# Reshaping a nanobody interface with a YCII-related protein

The target is a YCII-related domain-containing protein from Bacteroidota.

Target sequence: MKYFIEMFSPKQAWLDLSKEEKSAYLTHVNESSQGLMDQGVAIVSMNENDKDTIQRVDYNFFVIWTIPTDELANAVQKLIVSEGWFNYFDQLNLKGDSTDIFEKLINI

Starting nanobody, numbered sequentially along the chain: QVQLQESGGGLVQAGGSLRLSCAVSGISITDAGTYWYRQAPGKQRELVAIIYASGFTRYADSAKGRFTISRDNTKNTVYLQMDNLKPEDTAVYYCNAEDIDGNYWGQGTQVTVSS

Folding the sequences together gives this model.
């Protein structure tokens, strides 16, 4: 089970769209992702990034996904690029499996 | 290994129509966003139209109502239908595709609209 985290803020190109255009694009992205969701890709949460967090990452929003397989994780990433998400959002990503982080830190 | 080849440009009278083609090889257009840009002499390159991998389309204000982007997935080809052409549409038209691995450009096709 992979965790995938998107952290993003809108670019000017997003801000320049009308509300109708924004809504149409987001609806279409959501529809395009449905086949992946049917295969077990899930959104854990969609969040505004609180401004009062110590050592805060400087992005406005973050979304947390769980993804069952590496193949599906590649498909999610291909979708983000092929639907032009980065035309509208500055984004960084995290992806990884659950691990014993104490064991990993000790063995560095 | 990824190649984009534009065709269908030429000289046309104002009010006329042209269909541009962008034949894509090395990637599938259903895995990429495909863009038409144009560049007139002495001007910056500007976006004309987009078709995303899903088939969702967007248009620049200058193209809305006159131009239509479409594709044929079996031919791996993207089209730009340009109707009611005006002299200000005169430019080199470029096809661009973007996927997870890269950003790819054709060499362009000249469109000239005479008054």
């Amino acid at each position: 089970m992979k965790y995938f985290i998107e952290m993003f803020s809108p670019k000017q190109a997003w801000l320049d769209l009308s509300k109708e255009e924004k809504s149409a694009y987001l609806t279409h992205v959501n529809e395009s992702s449905q086949g992946l969701m049917d295969q077990g890709v899930a959104i854990v949460s969609m969040n505004e990034n609180d401004k009062d967090t110590i050592q805060r990452v400087d992005y406005n929003f973050f979304v947390i996904w769980t993804i069952p397989t590496d193949e599906l994780a590649n498909a999610v990433q291909k979708l983000i690029v092929s639907e032009g998400w980065f035309n509208y959002f500055d984004q960084l990503n995290l992806k990884g499996d659950s691990t014993d982080i104490f064991e990993k830190l000790i063995n560095i | 290994q990824v190649q984009l080849q534009e065709s269908g440009g030429g000289l046309v009278q104002a009010g006329g129509s042209l269909r541009l083609s962008c034949a894509v090889s090395g990637i599938s257009i259903t895995d990429a966003g495909t863009y038409w840009y144009r560049q007139a002499p002495g001007k910056q390159r500007e976006l004309v139209a987009i078709i995303y991998a899903s088939g969702f389309t967007r248009y620049a204000d200058s193209a809305k109502g006159r131009f239509t982007i479409s594709r044929d997935n079996t031919k791996n080809t993207v089209y730009l239908q340009m109707d009611n052409l005006k002299p200000e549409d005169t430019a080199v038209y470029y096809c661009n595709a973007e996927d997870i691995d890269g950003n790819y450009w054709g060499q362009g096709t000249q469109v000239t609209v005479s008054s």

All structures and outcomes here come from comparing computed models of the complex, and none has been measured.

## The CDR2 loop and neighbouring CDR1

The starting design is the first reference, and the first candidate changes it by Y52L. This CDR2 tyrosine rests against the target's Y25, E83 and G84 and hydrogen-bonds to its Y88. Applied to this binder, Y52L is predicted to be highly detrimental to binding. The model finds no reliable placement for the nanobody, so the new contacts are unknown. Leucine has neither the ring nor the hydroxyl, which this binder's fit may depend on.

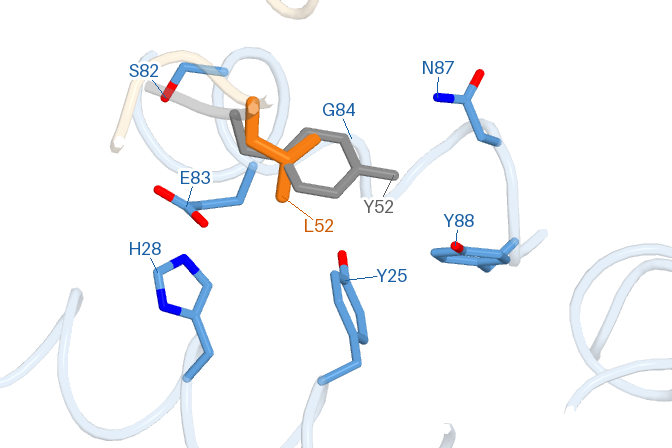
Y52L near the target's Y25, E83, G84 and Y88, with the old side chain gray, the new one orange and target residues blue. Dashes in these pictures mark polar contacts in a single prediction; the text follows the consensus of the predictions, so the two can differ.

Next comes F56L, at a CDR2 phenylalanine that lies against A24, Y25 and H28 on a target helix. The variant seems, by prediction, to bind far less strongly than the reference. No dependable complex emerges. Leucine is hydrophobic too, but probably cannot cover this surface as a flat ring does.

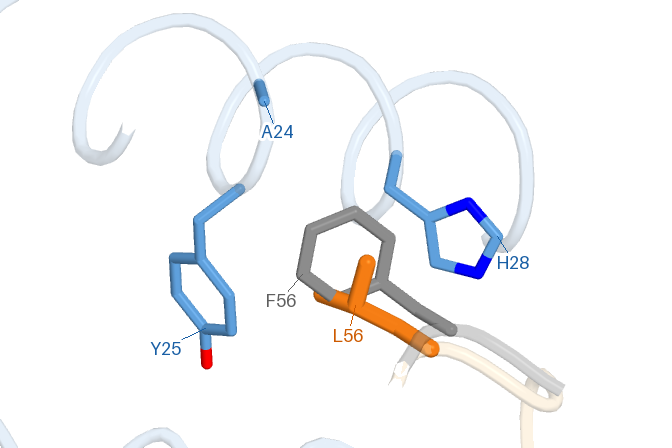
F56L beside the target's A24, Y25 and H28.

G33V adds a side chain to a CDR1 glycine that only grazes the target's S82. With this mutation, predicted binding suffers greatly. The binder's position becomes uncertain, perhaps because valine finds no room or restricts a backbone shape that glycine allows.

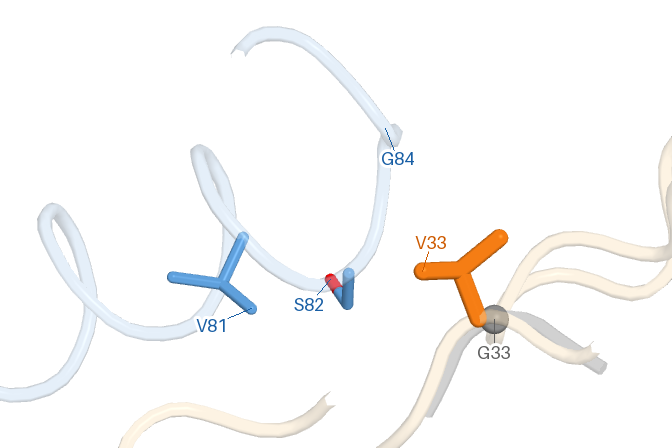
G33V near the target's V81, S82 and G84.

Y52Q puts a flexible amide in place of the tyrosine touching the target's Y25, E83, G84 and Y88. It is predicted to be very harmful to binding. No trustworthy arrangement is found, which suggests that hydrogen-bonding ability alone does not replace tyrosine in this binder.

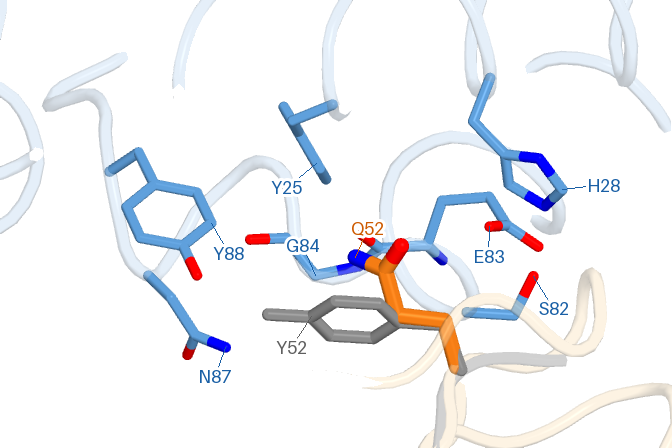
Y52Q laid onto the earlier design's pose, near the target's Y25, E83, G84 and Y88.

S54Y enlarges a CDR2 serine that hydrogen-bonds to the target's H28 and E83, reaching E83 through its backbone as well. This variant appears in the model to bind much less strongly than the reference. Its docking is unresolved. Tyrosine keeps a hydroxyl but holds it far from the backbone, on a ring that may crowd the site.

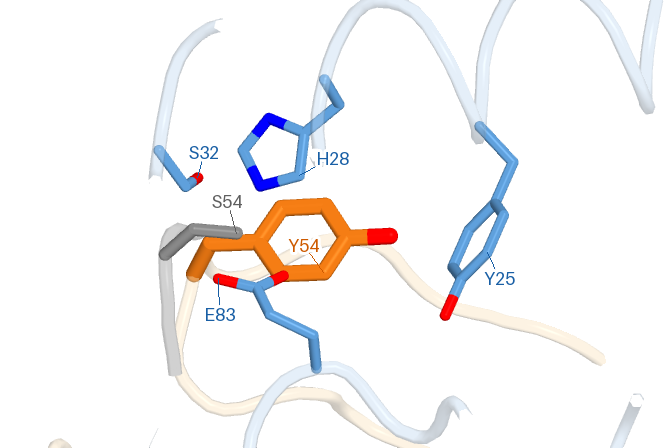
S54Y among the target's Y25, H28, S32 and E83.

## Position 58 and the target's E21

R58I replaces a CDR2 arginine that forms a salt bridge with the target's E21. Here, predicted binding is essentially unaffected. Isoleucine merely brushes the target's Y88, while the binder's Y52 now packs against that ring. The salt bridge seems dispensable, possibly because water competes for exposed charges or because the new packing compensates. The reference stays the same.

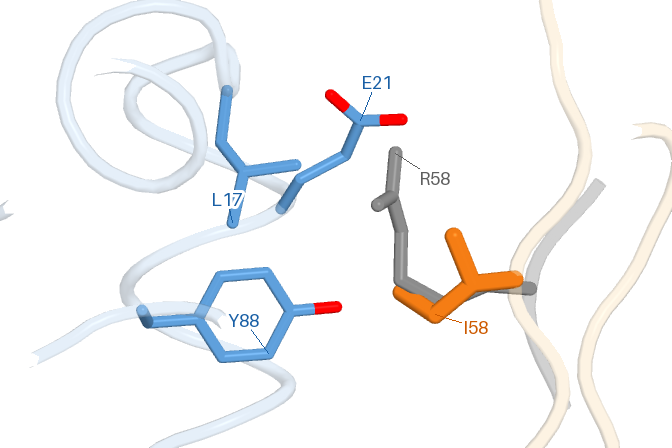
R58I near the target's L17, E21 and Y88.

R58M exchanges the same arginine, with its salt bridge to the target's E21, for methionine. This is predicted to be beneficial for binding. M58 packs against the target's L17, a contact that isoleucine does not make. A long, unbranched nonpolar side chain probably reaches this leucine more easily than a shorter, branched one. R58M is carried forward in the new reference.

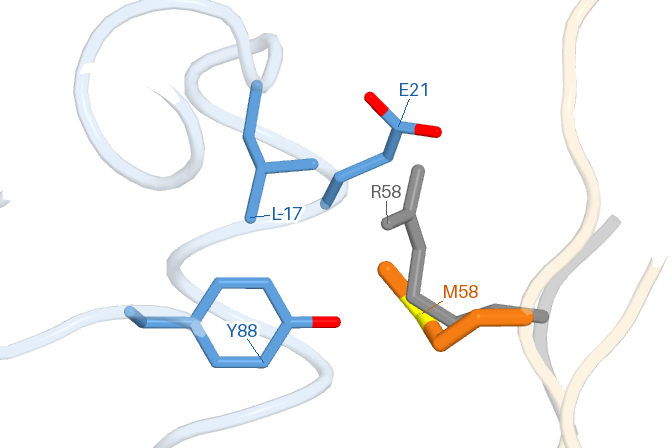
R58M near the target's L17, E21 and Y88.

## CDR3 and the aromatic contact in CDR2

E98M alters a CDR3 glutamate that leans on the target's V81. The variant is expected to bind less strongly than the reference. Methionine hardly reaches V81, although a nonpolar side chain might seem the natural partner for valine. Fit apparently matters more here than hydrophobicity.

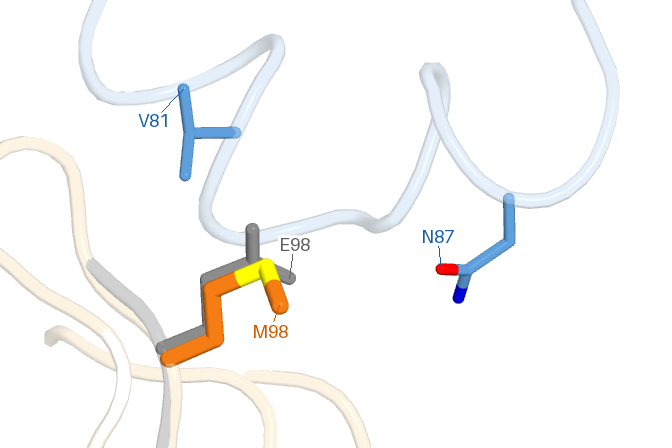
E98M near the target's V81 and N87.

I100Q changes the CDR3 isoleucine that sits against Q77, K78 and V81 on a target helix. With glutamine there, computed binding suffers. Q100 hydrogen-bonds to the target's N74 and still touches K78, but no longer packs on Q77 or V81, and the binder's E98 loses V81 too. The new polar contact probably does not repay the lost packing.

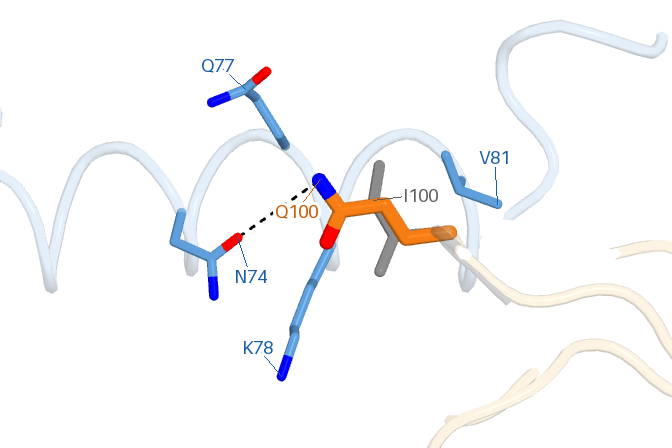
I100Q beside the target's N74, Q77, K78 and V81.

F56L is now tried with M58 present, again removing the ring that meets the target's A24, Y25 and H28. Applied to this reference, it is predicted to be severely detrimental. The complex cannot be modelled with confidence, so leucine appears a poor substitute in both backgrounds.

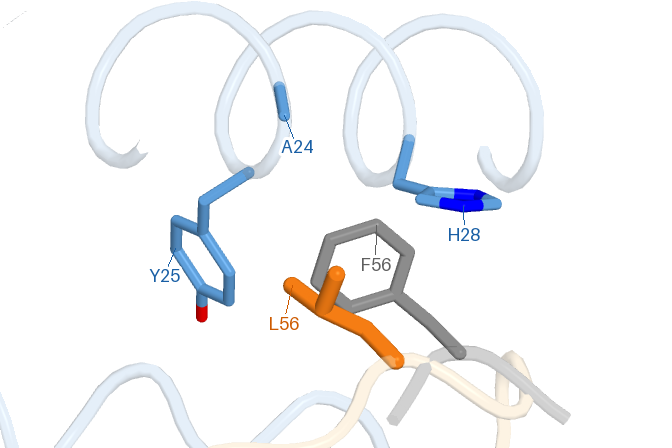
F56L, in the design containing M58, beside the target's A24, Y25 and H28.

D99L replaces a CDR3 aspartate that has only a glancing contact with the target's V81. The model suggests that this variant binds less strongly than the reference. Leucine gets no more purchase on V81, and the neighbouring I100 loses its packing on the target's K78. The aspartate may help shape the loop that presents I100.

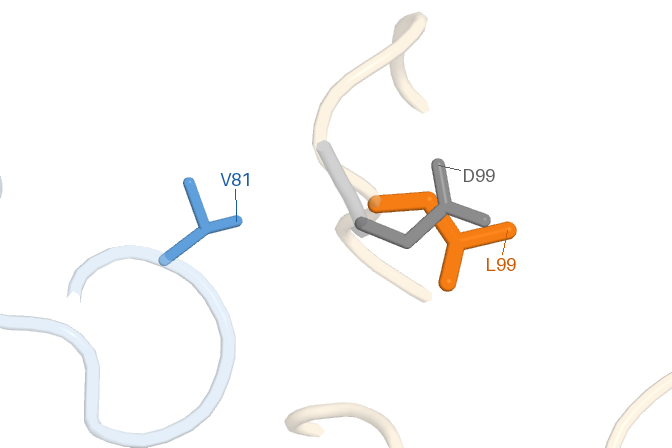
D99L near the target's V81.

## CDR1 and CDR2 across the target's helices

Y35H shortens the CDR1 tyrosine that both packs against and hydrogen-bonds to the target's N87. On this change, predicted binding suffers heavily. No convincing binding mode remains. Histidine is aromatic and can form hydrogen bonds, but its smaller, more polar ring may not span the same space.

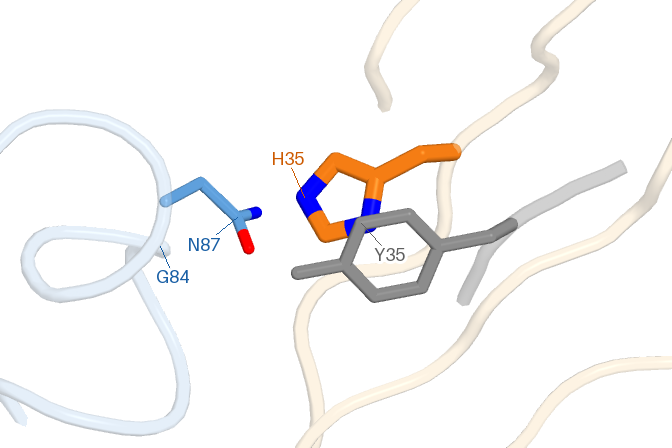
Y35H near the target's G84 and N87.

A53V enlarges a CDR2 alanine that nestles against the target's S82, the two backbones sharing a hydrogen bond. The mutation is predicted to be very damaging to binding. The model cannot settle on a placement. Where backbones approach so closely, a branched side chain plausibly pushes them apart.

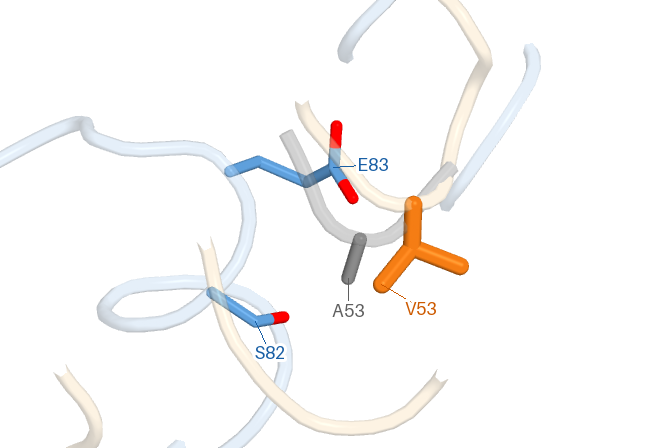
A53V laid onto the earlier design's pose, near the target's S82 and E83.

F56Q offers an amide to the target's A24, Y25 and H28, where phenylalanine packs in the reference. It seems from the prediction that this variant binds far less strongly. Its orientation on the target is unclear. Glutamine gives up both the ring and the nonpolar surface that this patch seems to favor.

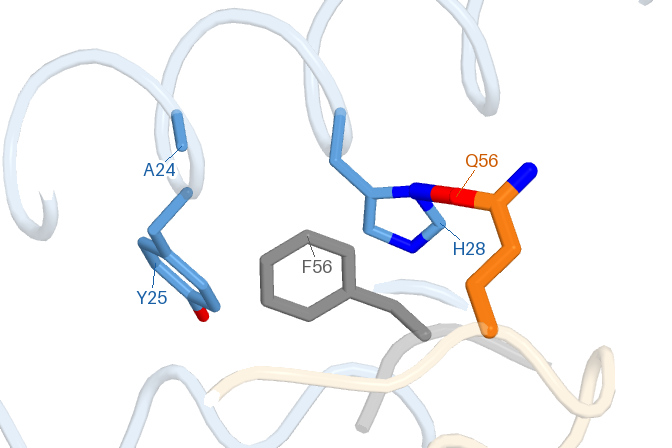
F56Q beside the target's A24, Y25 and H28.

F56I presents a branched hydrophobe instead of the ring lying on the target's A24, Y25 and H28. With isoleucine, modelled binding drops sharply, and no reliable structure results. Taken with leucine and glutamine, this points to a need for phenylalanine's size or flat aromatic face.

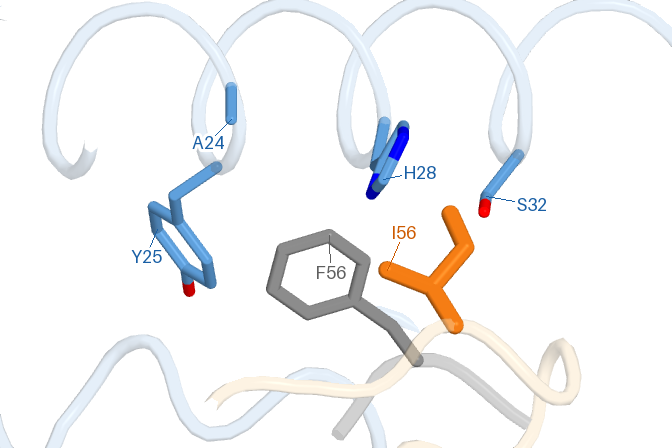
F56I among the target's A24, Y25, H28 and S32.

Y35S keeps a hydroxyl but removes the ring from the tyrosine that engages the target's N87. It is predicted to be strongly detrimental to binding. The nanobody again lacks a well-defined position. Like histidine, serine is probably too short to stand in for tyrosine.

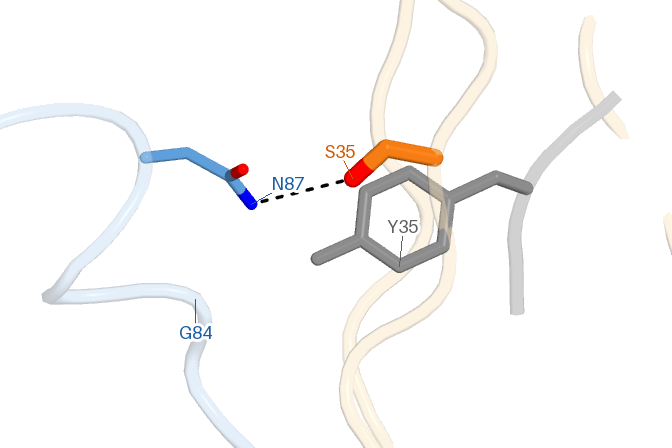
Y35S near the target's G84 and N87.

## The target surface from V81 to Y88

E98G strips away the CDR3 side chain that rests on the target's V81. This variant is expected to bind much less strongly than the reference. The model yields no credible complex. Glycine removes the contact and may also loosen the loop, which could explain why it fares worse than methionine.

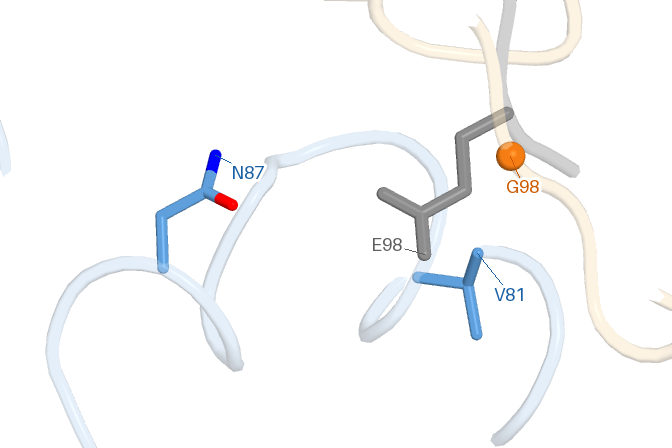
E98G near the target's V81 and N87.

Y52L is now made on the reference containing M58, where Y52 packs against the target's Y25, E83 and G84 and hydrogen-bonds to its N87 and Y88. In this setting, predicted binding improves greatly. L52 retains only the packing on E83, and the interface rearranges around it. In the binder's framework, Y37 gains a hydrogen bond to the target's N87, and L47 packs against its A13 and N87. Meanwhile the binder's Y35 loses its hydrogen bond to N87, and A53 loses both its backbone bond and its packing with the target's S82.

The smaller side chain may let the nanobody shift and bring its framework against the target. The same mutation fares very poorly with R58 present, so its predicted benefit depends on position 58, though the contacts do not show why. Y52L is carried forward.

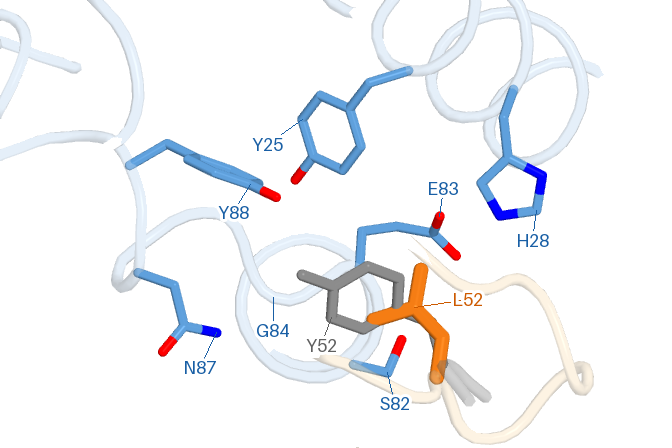
Y52L, in the design containing M58, near the target's Y25, E83, G84, N87 and Y88.

## The interface as a whole

The best design overall is Y52L+R58M, which is predicted to bind far more strongly than the starting nanobody and has a confidently modelled interface.

Final sequence: QVQLQESGGGLVQAGGSLRLSCAVSGISITDAGTYWYRQAPGKQRELVAIILASGFTMYADSAKGRFTISRDNTKNTVYLQMDNLKPEDTAVYYCNAEDIDGNYWGQGTQVTVSS

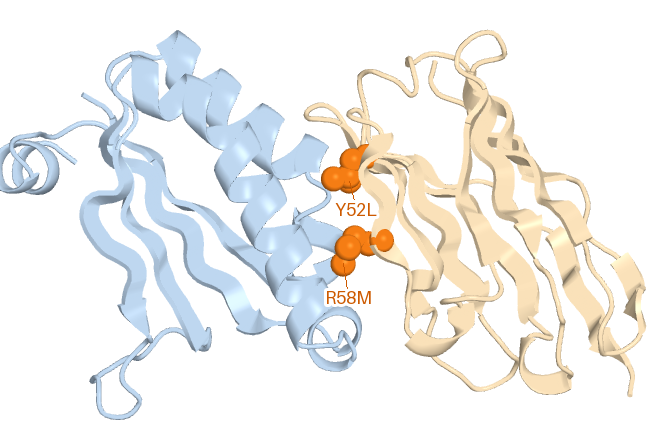
The final complex, with the target pale blue, the binder pale orange and the side chains that differ from the start as orange spheres.

The predictions favor an aromatic ring at binder position 56, against the target's Y25 and H28, and a long nonpolar side chain at 58, where methionine ends up touching its L17, E21 and Y25. They favor leucine at 52 against the target's E83, but only in company with M58. In that arrangement the binder's Y35, Y37, L47 and I50 together cover the target's G84, N87 and Y88, and the binder's K64 supplies a salt bridge to E21. In CDR3, they favor keeping E98 against the target's V81, the branched hydrophobe I100 against its Q77 and K78, and D99 between them.

The predictions argue against adding bulk at binder positions 33, 53 and 54, shrinking Y35, replacing the ring at 56 with an aliphatic or amide side chain, and trading CDR3 packing for a hydrogen bond. These preferences come from candidates made before the interface shifts, and the two outcomes of Y52L show that a mutation is best judged together with the residues around it.